Side-chain chemistry at a minibinder interface with prefoldin subunit 6

A surface that mixes acidic and nonpolar side chains poses an awkward problem for a binder, which must cover the greasy patches without stripping water from charges it cannot satisfy. The site considered here, on prefoldin subunit 6 isoform X1 from Folsomia candida, is of this kind: a glutamate-rich helix studded with hydrophobic residues lies beside the edge of a β-strand. All structures and effects on binding described here come from computation, and none has been measured.

The target sequence is: MQSAKEIEAMQNKFHAELEKFKIAQKKSEKLVRLNSQLETQLHENEMVKEELGFCKEDARVFKLVGDVLVPQSLTEARSNVVRRIEYIQNESKRNTELINTNKTELVGLRDSVTALEQELQKTQQASKVQ

The 94-residue minibinder starts as: SAAENLIGFGERLIENNPELTEEEVAILRAIIEAAENGDPEGVARFGAEFNEAMEANKERPPSARIDARVDPDGRLHFEVTIYAGGPLTVLELR

Folding the sequences together gives this model.
């Protein structure tokens, strides 16, 4: 009776920690996907910045707003793309910091799950011998 | 010049985008060659082929577009579009 209650409590704690691990793992996967998207956006904006650098003063630059091309001064276009690049770089740095923090959490949760599994096995084996 | 600007754009696009397929790169090379040879009709034709290939690619959204035309006096006009994950940038080069 006491041993069966103890095993059930250990199983519940094991499953709770495993669920926390799965949630943290899914969060890690989302952060990695966001980082990949940020890298793509950075590359695209760096291409725009490079092409704007080759533009002469008589170049006409437009941005697409919905289905409409809106004229944009070359000076404004260059300034805007630099600001966008800086924003993307800052977001990428923040995202990388979150990835590293989440990895630390995942290691802790994996260790906790492993320890609980081993403790449960020992308790179950001791119960069988008795 | 328009030809020089288009050649430069085409070469930078190839250099900066290693994920382009062999077909997409081959069409870009054909555009560059047509521009080098003073063939504005070839530029317009291969530009349309490039746009179709980029739109047909199911593995990624288009990263660029080249819209070229030849006016009645034989001059090349083109616009390039660079897709930048948000606001679209369109450059009209001459």
């Amino acid at each position: 009776m006491q041993s069966a209650k103890e095993i059930e409590a250990m199983q519940n704690k094991f499953h709770a920690e495993l669920e926390k691990f799965k949630i943290a793992q899914k969060k890690s996967e989302k952060l990695v996907r966001l980082n990949s998207q940020l890298e793509t956006q950075l590359h695209e904006n760096e291409m725009v910045k490079e092409e704007l650098g080759f533009c002469k003063e008589d170049a006409r630059v437009f941005k697409l707003v919905g289905d409409v091309l809106v004229p944009q001064s070359l000076t404004e276009a260059r300034s805007n793309v630099v600001r966008r690049i800086e924003y993307i770089q800052n977001e990428s740095k923040r995202n990388t910091e979150l990835i590293n923090t989440n990895k630390t959490e995942l290691v802790g949760l994996r260790d906790s799950v492993t320890a609980l599994e081993q403790e449960l096995q020992k308790t179950q084996q001791a119960s069988k011998v008795q | 010049s328009a030809a020089e600007n288009l050649i430069g754009f085409g070469e930078r696009l190839i250099e900066n985008n290693p994920e382009l397929t062999e077909e997409e790169v081959a069409i870009l090379r054909a555009i560059i060659e047509a521009a080098e040879n003073g063939d504005p009709e070839g530029v317009a034709r291969f530009g349309a082929e490039f746009n179709e290939a980029m739109e047909a690619n199911k593995e990624r959204p288009p990263s660029a577009r080249i819209d070229a035309r030849v006016d009645p006096d034989g001059r090349l006009h083109f616009e390039v579009t660079i897709y930048a994950g948000g606001p679209l940038t369109v450059l009209e080069l001459r």

In the starting model, the binder's first helix sets F9, R12 and N16 against the target helix, joined by I82 from the second strand. Binder residues 88 to 92 run alongside the target strand, pairing with its backbone at R60, F62 and L64. Each candidate is made from, and compared with, the best design so far, called the baseline.

The R12H candidate is predicted to bind far worse. In the baseline, this first-helix arginine lies against target E50 and F54 and forms a salt bridge with E51, whereas the histidine variant cannot be placed reliably on the target. Histidine is shorter and mostly neutral, so it probably lacks both the reach and the charge for this acidic patch.

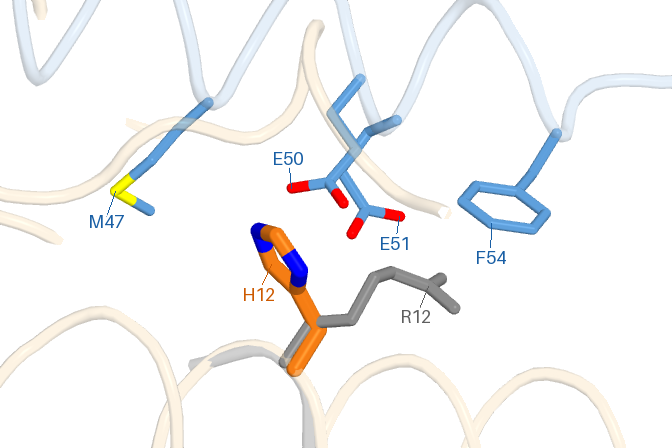
R12H laid onto the baseline pose, with the old side chain in gray, the new one in orange and target M47, E50, E51 and F54 in blue. The close-ups each come from a single predicted structure, whose polar contacts are dashed; the text counts only contacts that most of the models share.

With Y83V, in the loop after the binder's second strand, predicted binding is worse. The tyrosine only grazes target E44, yet its replacement leaves the binding geometry uncertain. So marginal a contact does not explain the result, although a β-branched valine may suit the loop's conformation poorly.

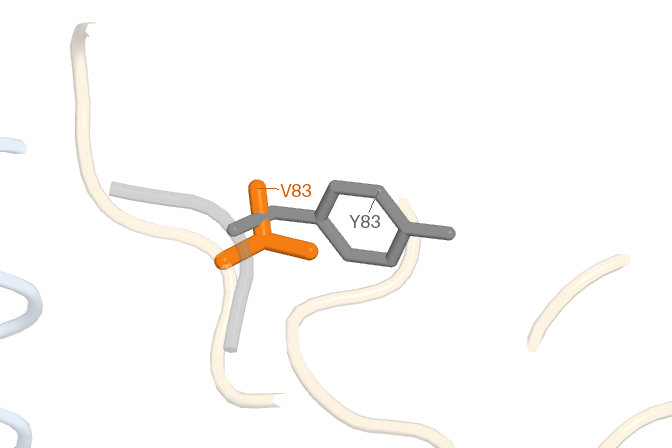
Y83V on the binder, with no target residue near enough to be drawn.

The second-strand mutation F78V is predicted to bind better, and it enters the baseline. Neither side chain keeps a contact with the target, but binder P87 now rests against target R84. The benefit is presumably indirect, perhaps a change in the binder's own packing that repositions the loop.

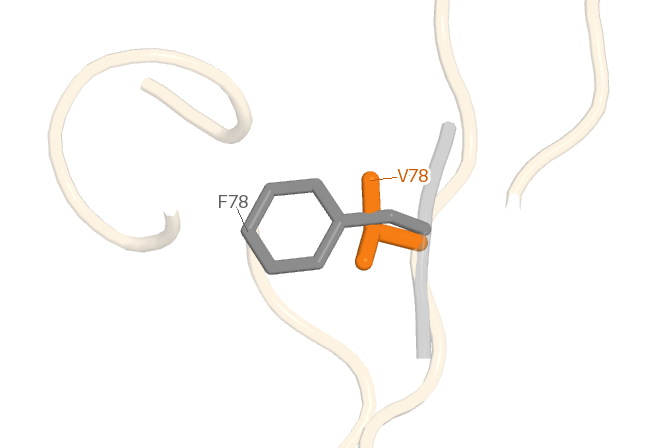
F78V on the binder, with no target residue within drawing range.

Combining R12E/N17Y gives a candidate expected to bind far worse. The baseline has a salt bridge from binder R12 to target E51 and a hydrogen bond from binder N17, just past the first helix, to target H43; the variant has no dependable bound arrangement. A carboxylate facing target E50 and E51 would plausibly be repelled, but its effect cannot be separated from that of the bulky tyrosine.

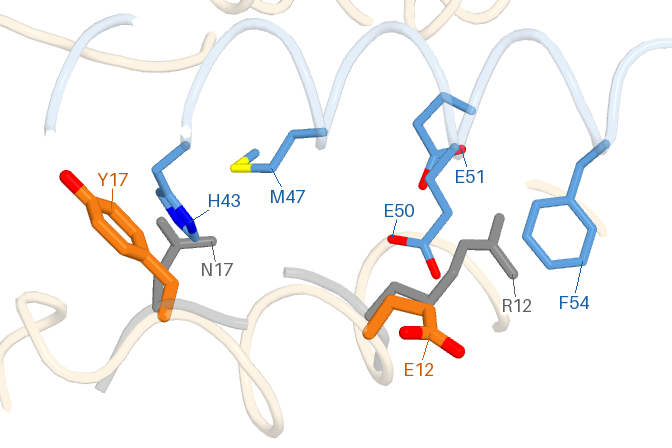
R12E/N17Y overlaid on the baseline pose, beside target H43, M47, E50, E51 and F54.

For R12F, the prediction is far worse binding, and no trustworthy complex emerges. A phenyl ring could in principle take over the arginine's contact with target F54, but it has no charge to pair with E51. Nonpolar contact alone appears insufficient at this position.

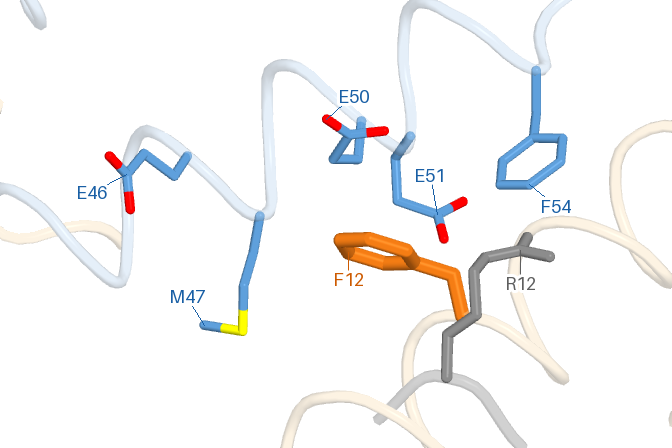
R12F with target E46, M47, E50, E51 and F54.

The third-strand pair T89W/E92D is predicted to bind about as well as the baseline and is not carried forward. Where the threonine touches target V48, the tryptophan also reaches V61, K63, A77 and V81, and binder P87 gains contact with K63. The aspartate keeps the glutamate's backbone hydrogen bond, packing and salt bridge with target R60. The wider footprint thus brings no net gain, either because it is worth little or because the mutations offset each other.

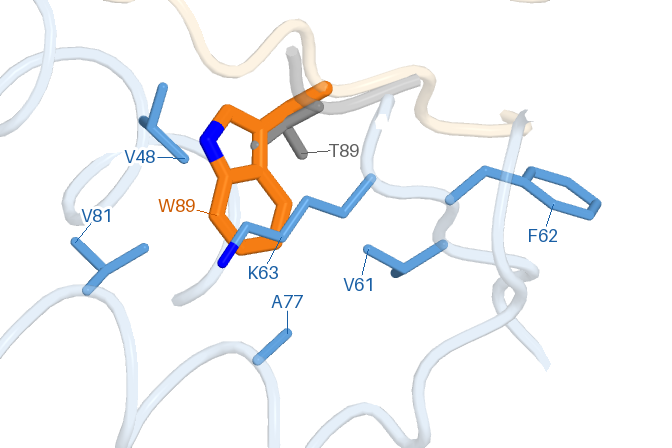
T89W among target V48, V61, F62, K63, A77 and V81.

L88P, in the loop leading into the binder's third strand, is predicted to bind far better and joins F78V in the baseline. Like the leucine, the proline lies against target L64. It also makes a backbone hydrogen bond to that residue, one seen in the starting design but not in the F78V model; having no amide hydrogen, proline must accept it through its carbonyl.

The surrounding loop adjusts as well. Binder A84 gains packing and a backbone hydrogen bond with target N45, binder P87 trades target R84 for K63, and binder G85 loses its backbone hydrogen bond to target E44. Because the proline ring restricts backbone rotation, a reasonable inference is that it holds the loop in a shape suited to strand pairing.

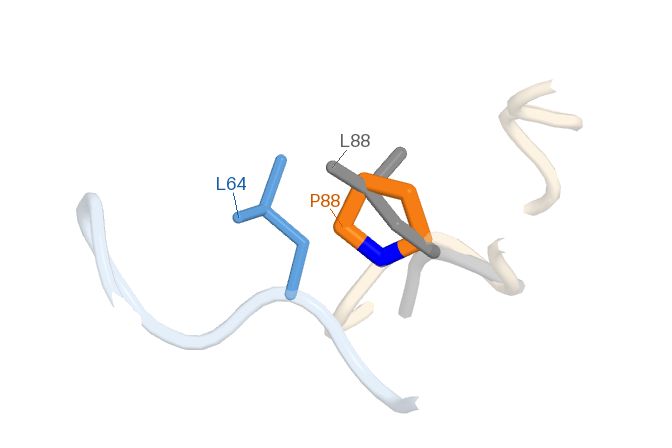
L88P next to target L64.

The first-helix candidate F9A/N16L is predicted to bind far worse. The phenylalanine rests on target E51, while the alanine scarcely reaches E51 or M47. The leucine contacts target M47 but gives up the asparagine's hydrogen bonds to H43 and E50. Elsewhere, binder L13, P18 and S63 meet target M47, H43 and E44, respectively, while binder N17 loses its hydrogen bond to H43, and binder I82 and A84 no longer pack against E51 and N45. The binder seems to settle differently on the helix, and neither mutation can be blamed alone.

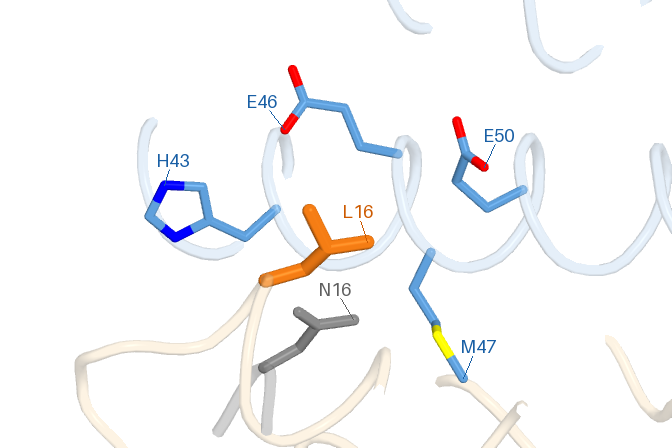
N16L with target H43, E46, M47 and E50.

Introducing I82Y into the second strand makes predicted binding worse. The isoleucine sits against target V48 and E51, and the tyrosine adds M47 to these. However, binder P87 loses contact with target V65, and binder L91 with target E51. The larger ring may win its extra contact by disturbing the fit along the neighbouring strand.

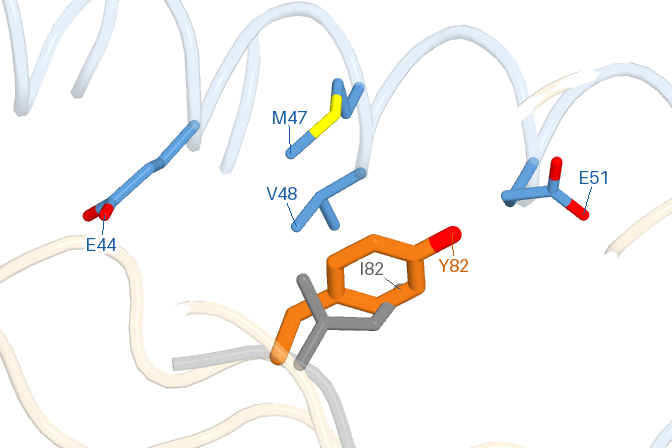
I82Y facing target E44, M47, V48 and E51.

The loop mutations Y83K/G85D leave predicted binding essentially unchanged, so the baseline stands. Lysine, like tyrosine, only brushes target E44. The glycine has little contact with target E44 or R84, whereas the aspartate touches Q41, hydrogen-bonds to N45 and forms a salt bridge with R84. Meanwhile binder A84 loses its contacts with target E44 and N45, which suggests that the loop exchanges one set of interactions for another of similar value.

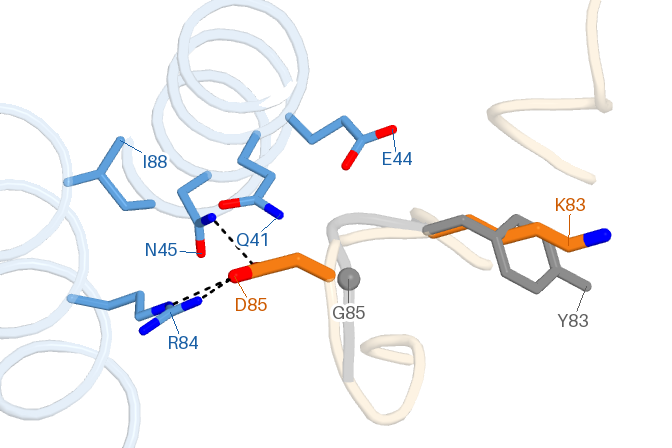
Y83K/G85D with target Q41, E44, N45, R84 and I88.

The L91S candidate is expected to bind far worse. From the third strand, the leucine nestles against target E51, C55 and V61, linking the helix and strand sides of the site; with serine, the binder's placement becomes unreliable. A small hydroxyl side chain probably leaves this largely nonpolar recess unfilled.

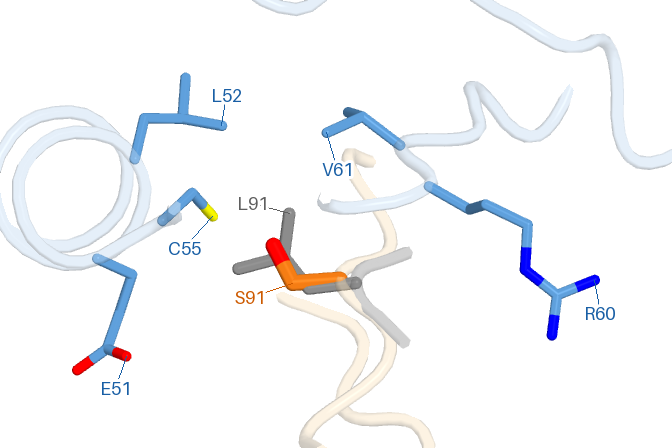
L91S beside target E51, L52, C55, R60 and V61.

N16E is predicted to bind much like the baseline and is not retained. The backbone hydrogen bond to target H43 survives, but the hydrogen bond to target E50 gives way to a close approach of like charges. That this costs so little suggests that the side chain is exposed enough for water to screen the repulsion.

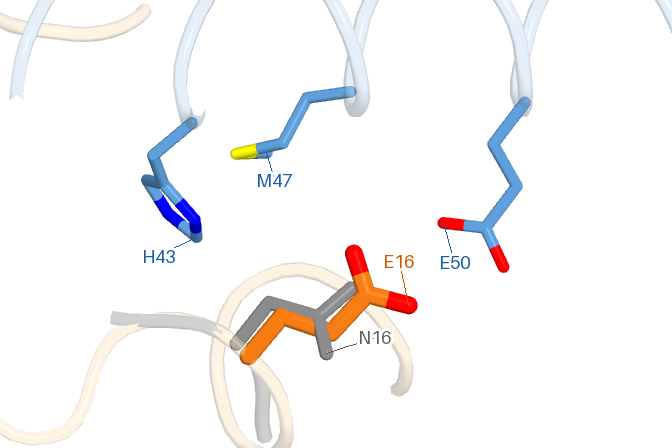
N16E near target H43, M47 and E50.

At the adjacent binder position, N17T makes no appreciable difference to predicted binding, and the asparagine stays. Its hydrogen bond to target H43 disappears in the variant, where threonine makes only glancing contact with M47. This bond therefore seems to contribute little by itself.

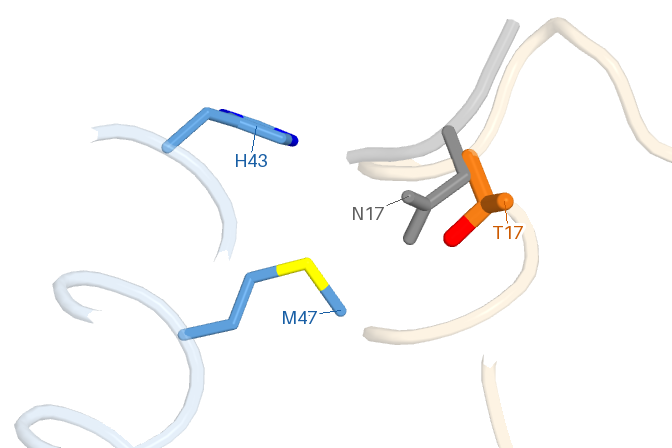
N17T with target H43 and M47.

The G85D/L91I candidate is predicted to bind better, and both mutations pass into the baseline. In place of glycine's faint contacts, the aspartate lies against target Q41, hydrogen-bonds to N45, forms a salt bridge with R84 and makes a backbone hydrogen bond to E44, despite that residue's like charge. The isoleucine keeps leucine's contacts with target E51 and C55 and exchanges V61 for L52. Binder A84 loses its hold on target N45.

Since G85D gives no net gain alongside Y83K, it is tempting to credit the isoleucine. Neither mutation is tested alone, however, and the lysine could have masked a benefit, so the improvement belongs to the pair.

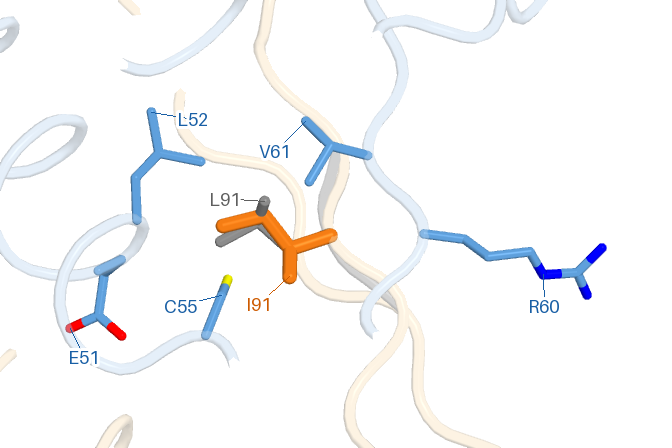
L91I among target E51, L52, C55, R60 and V61.

With R12W, the design is predicted to bind far worse. The arginine's contacts with target E50, E51 and F54 give way to a complex too uncertain to interpret. Tryptophan is large and can donate a hydrogen bond, but it is uncharged, and together with histidine and phenylalanine it suggests that a ring cannot stand in for a flexible cation here.

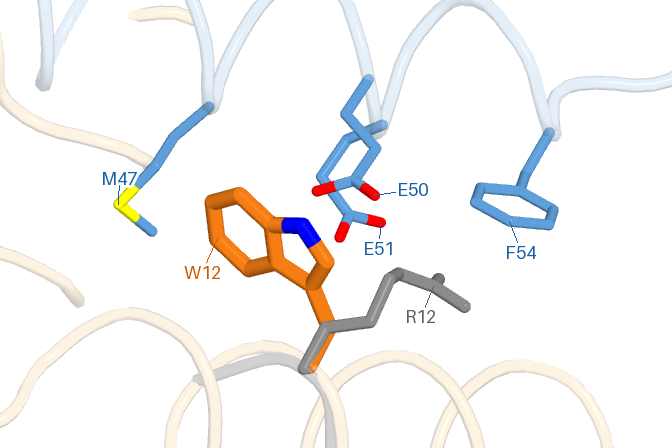
R12W superimposed on the baseline pose, with target M47, E50, E51 and F54.

The R12K mutation yields worse predicted binding, though the penalty is smaller than for the other replacements at this position. Lysine preserves the packing against target E50 and F54 and the salt bridge with E51. Binder N17, however, loses a contact with target M47, and binder D85 its backbone hydrogen bond to target E44. Positive charge appears to meet much of the requirement, with arginine's longer reach and broad guanidinium group perhaps seating the binder better.

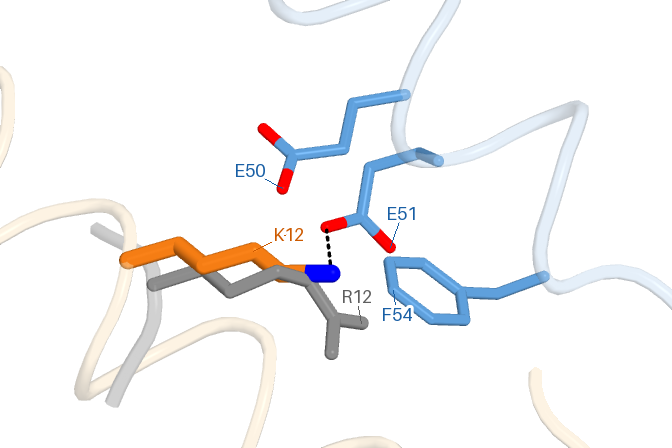
R12K against target E50, E51 and F54.

E92S, in the third strand, is predicted to bind on a par with the baseline and is not adopted. Serine gives up the glutamate's packing and salt bridge with target R60 but keeps the backbone hydrogen bond. As aspartate also keeps that bond in T89W/E92D, main-chain pairing probably matters more here than the side chain.

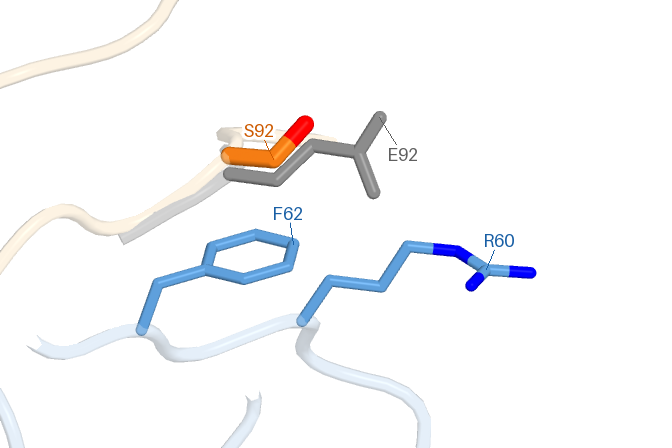
E92S with target R60 and F62.

For N16Q, predicted binding is about the same, and the baseline is unaltered. Glutamine reproduces the asparagine's backbone hydrogen bond to target H43 and its hydrogen bond to E50, while binder D85 loses its backbone bond to target E44. Taken with N16E, this indicates room for a longer polar side chain.

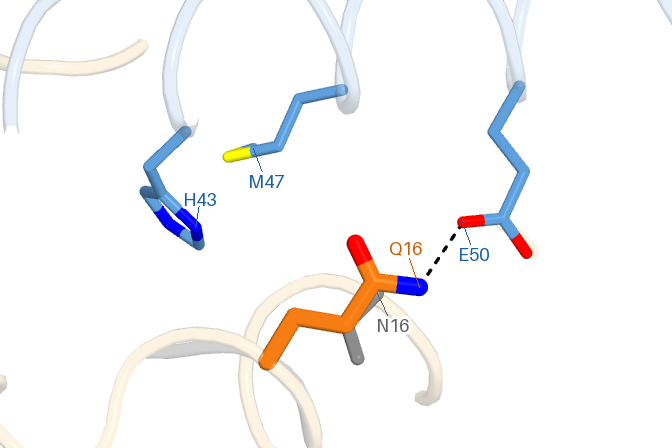
N16Q beside target H43, M47 and E50.

The best design overall carries F78V/G85D/L88P/L91I. It is predicted to bind far better than the starting design, and its interface is modelled with confidence.

Its sequence is: SAAENLIGFGERLIENNPELTEEEVAILRAIIEAAENGDPEGVARFGAEFNEAMEANKERPPSARIDARVDPDGRLHVEVTIYADGPPTVIELR

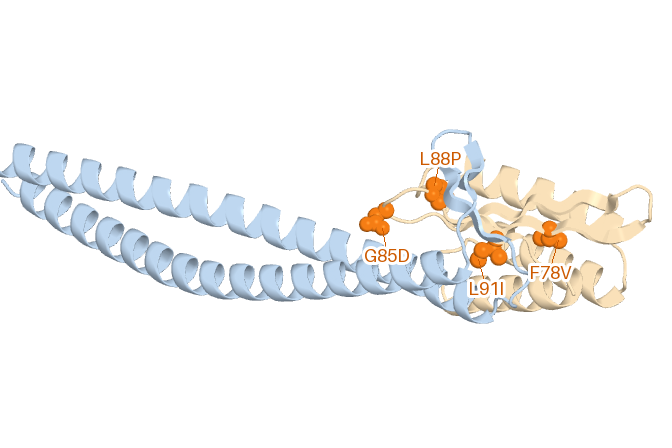
The whole final complex, with the target in pale blue, the binder in pale orange and the side chains that differ from the start as orange spheres.

The predictions favor a binder anchored around target E51 by positions 12 and 91. Position 12 needs a long, positively charged side chain, arginine in preference to lysine, that can pair with target E51 while lying against E50 and F54. Position 91 needs a branched hydrophobic residue, leucine or isoleucine, beside target C55. Backbone pairing with target R60, F62 and L64 extends the interface, and proline is favored at binder position 88, where that pairing begins. Isoleucine suits binder position 82, valine at 78 seems to help indirectly, and aspartate at 85, facing target N45 and R84, is favored in combination with isoleucine at 91.

On the binder, the same predictions argue against rings at position 12, a small polar residue at 91, tyrosine at 82 and valine at 83, as well as the pairs R12E/N17Y and F9A/N16L. Positions 16, 17 and 92 tolerate the polar replacements tried singly there, and a tryptophan at 89, tested only with E92D, brings no net gain. What the models reward is a matched charge, a filled nonpolar recess and a well-set strand edge, more than a larger area of contact.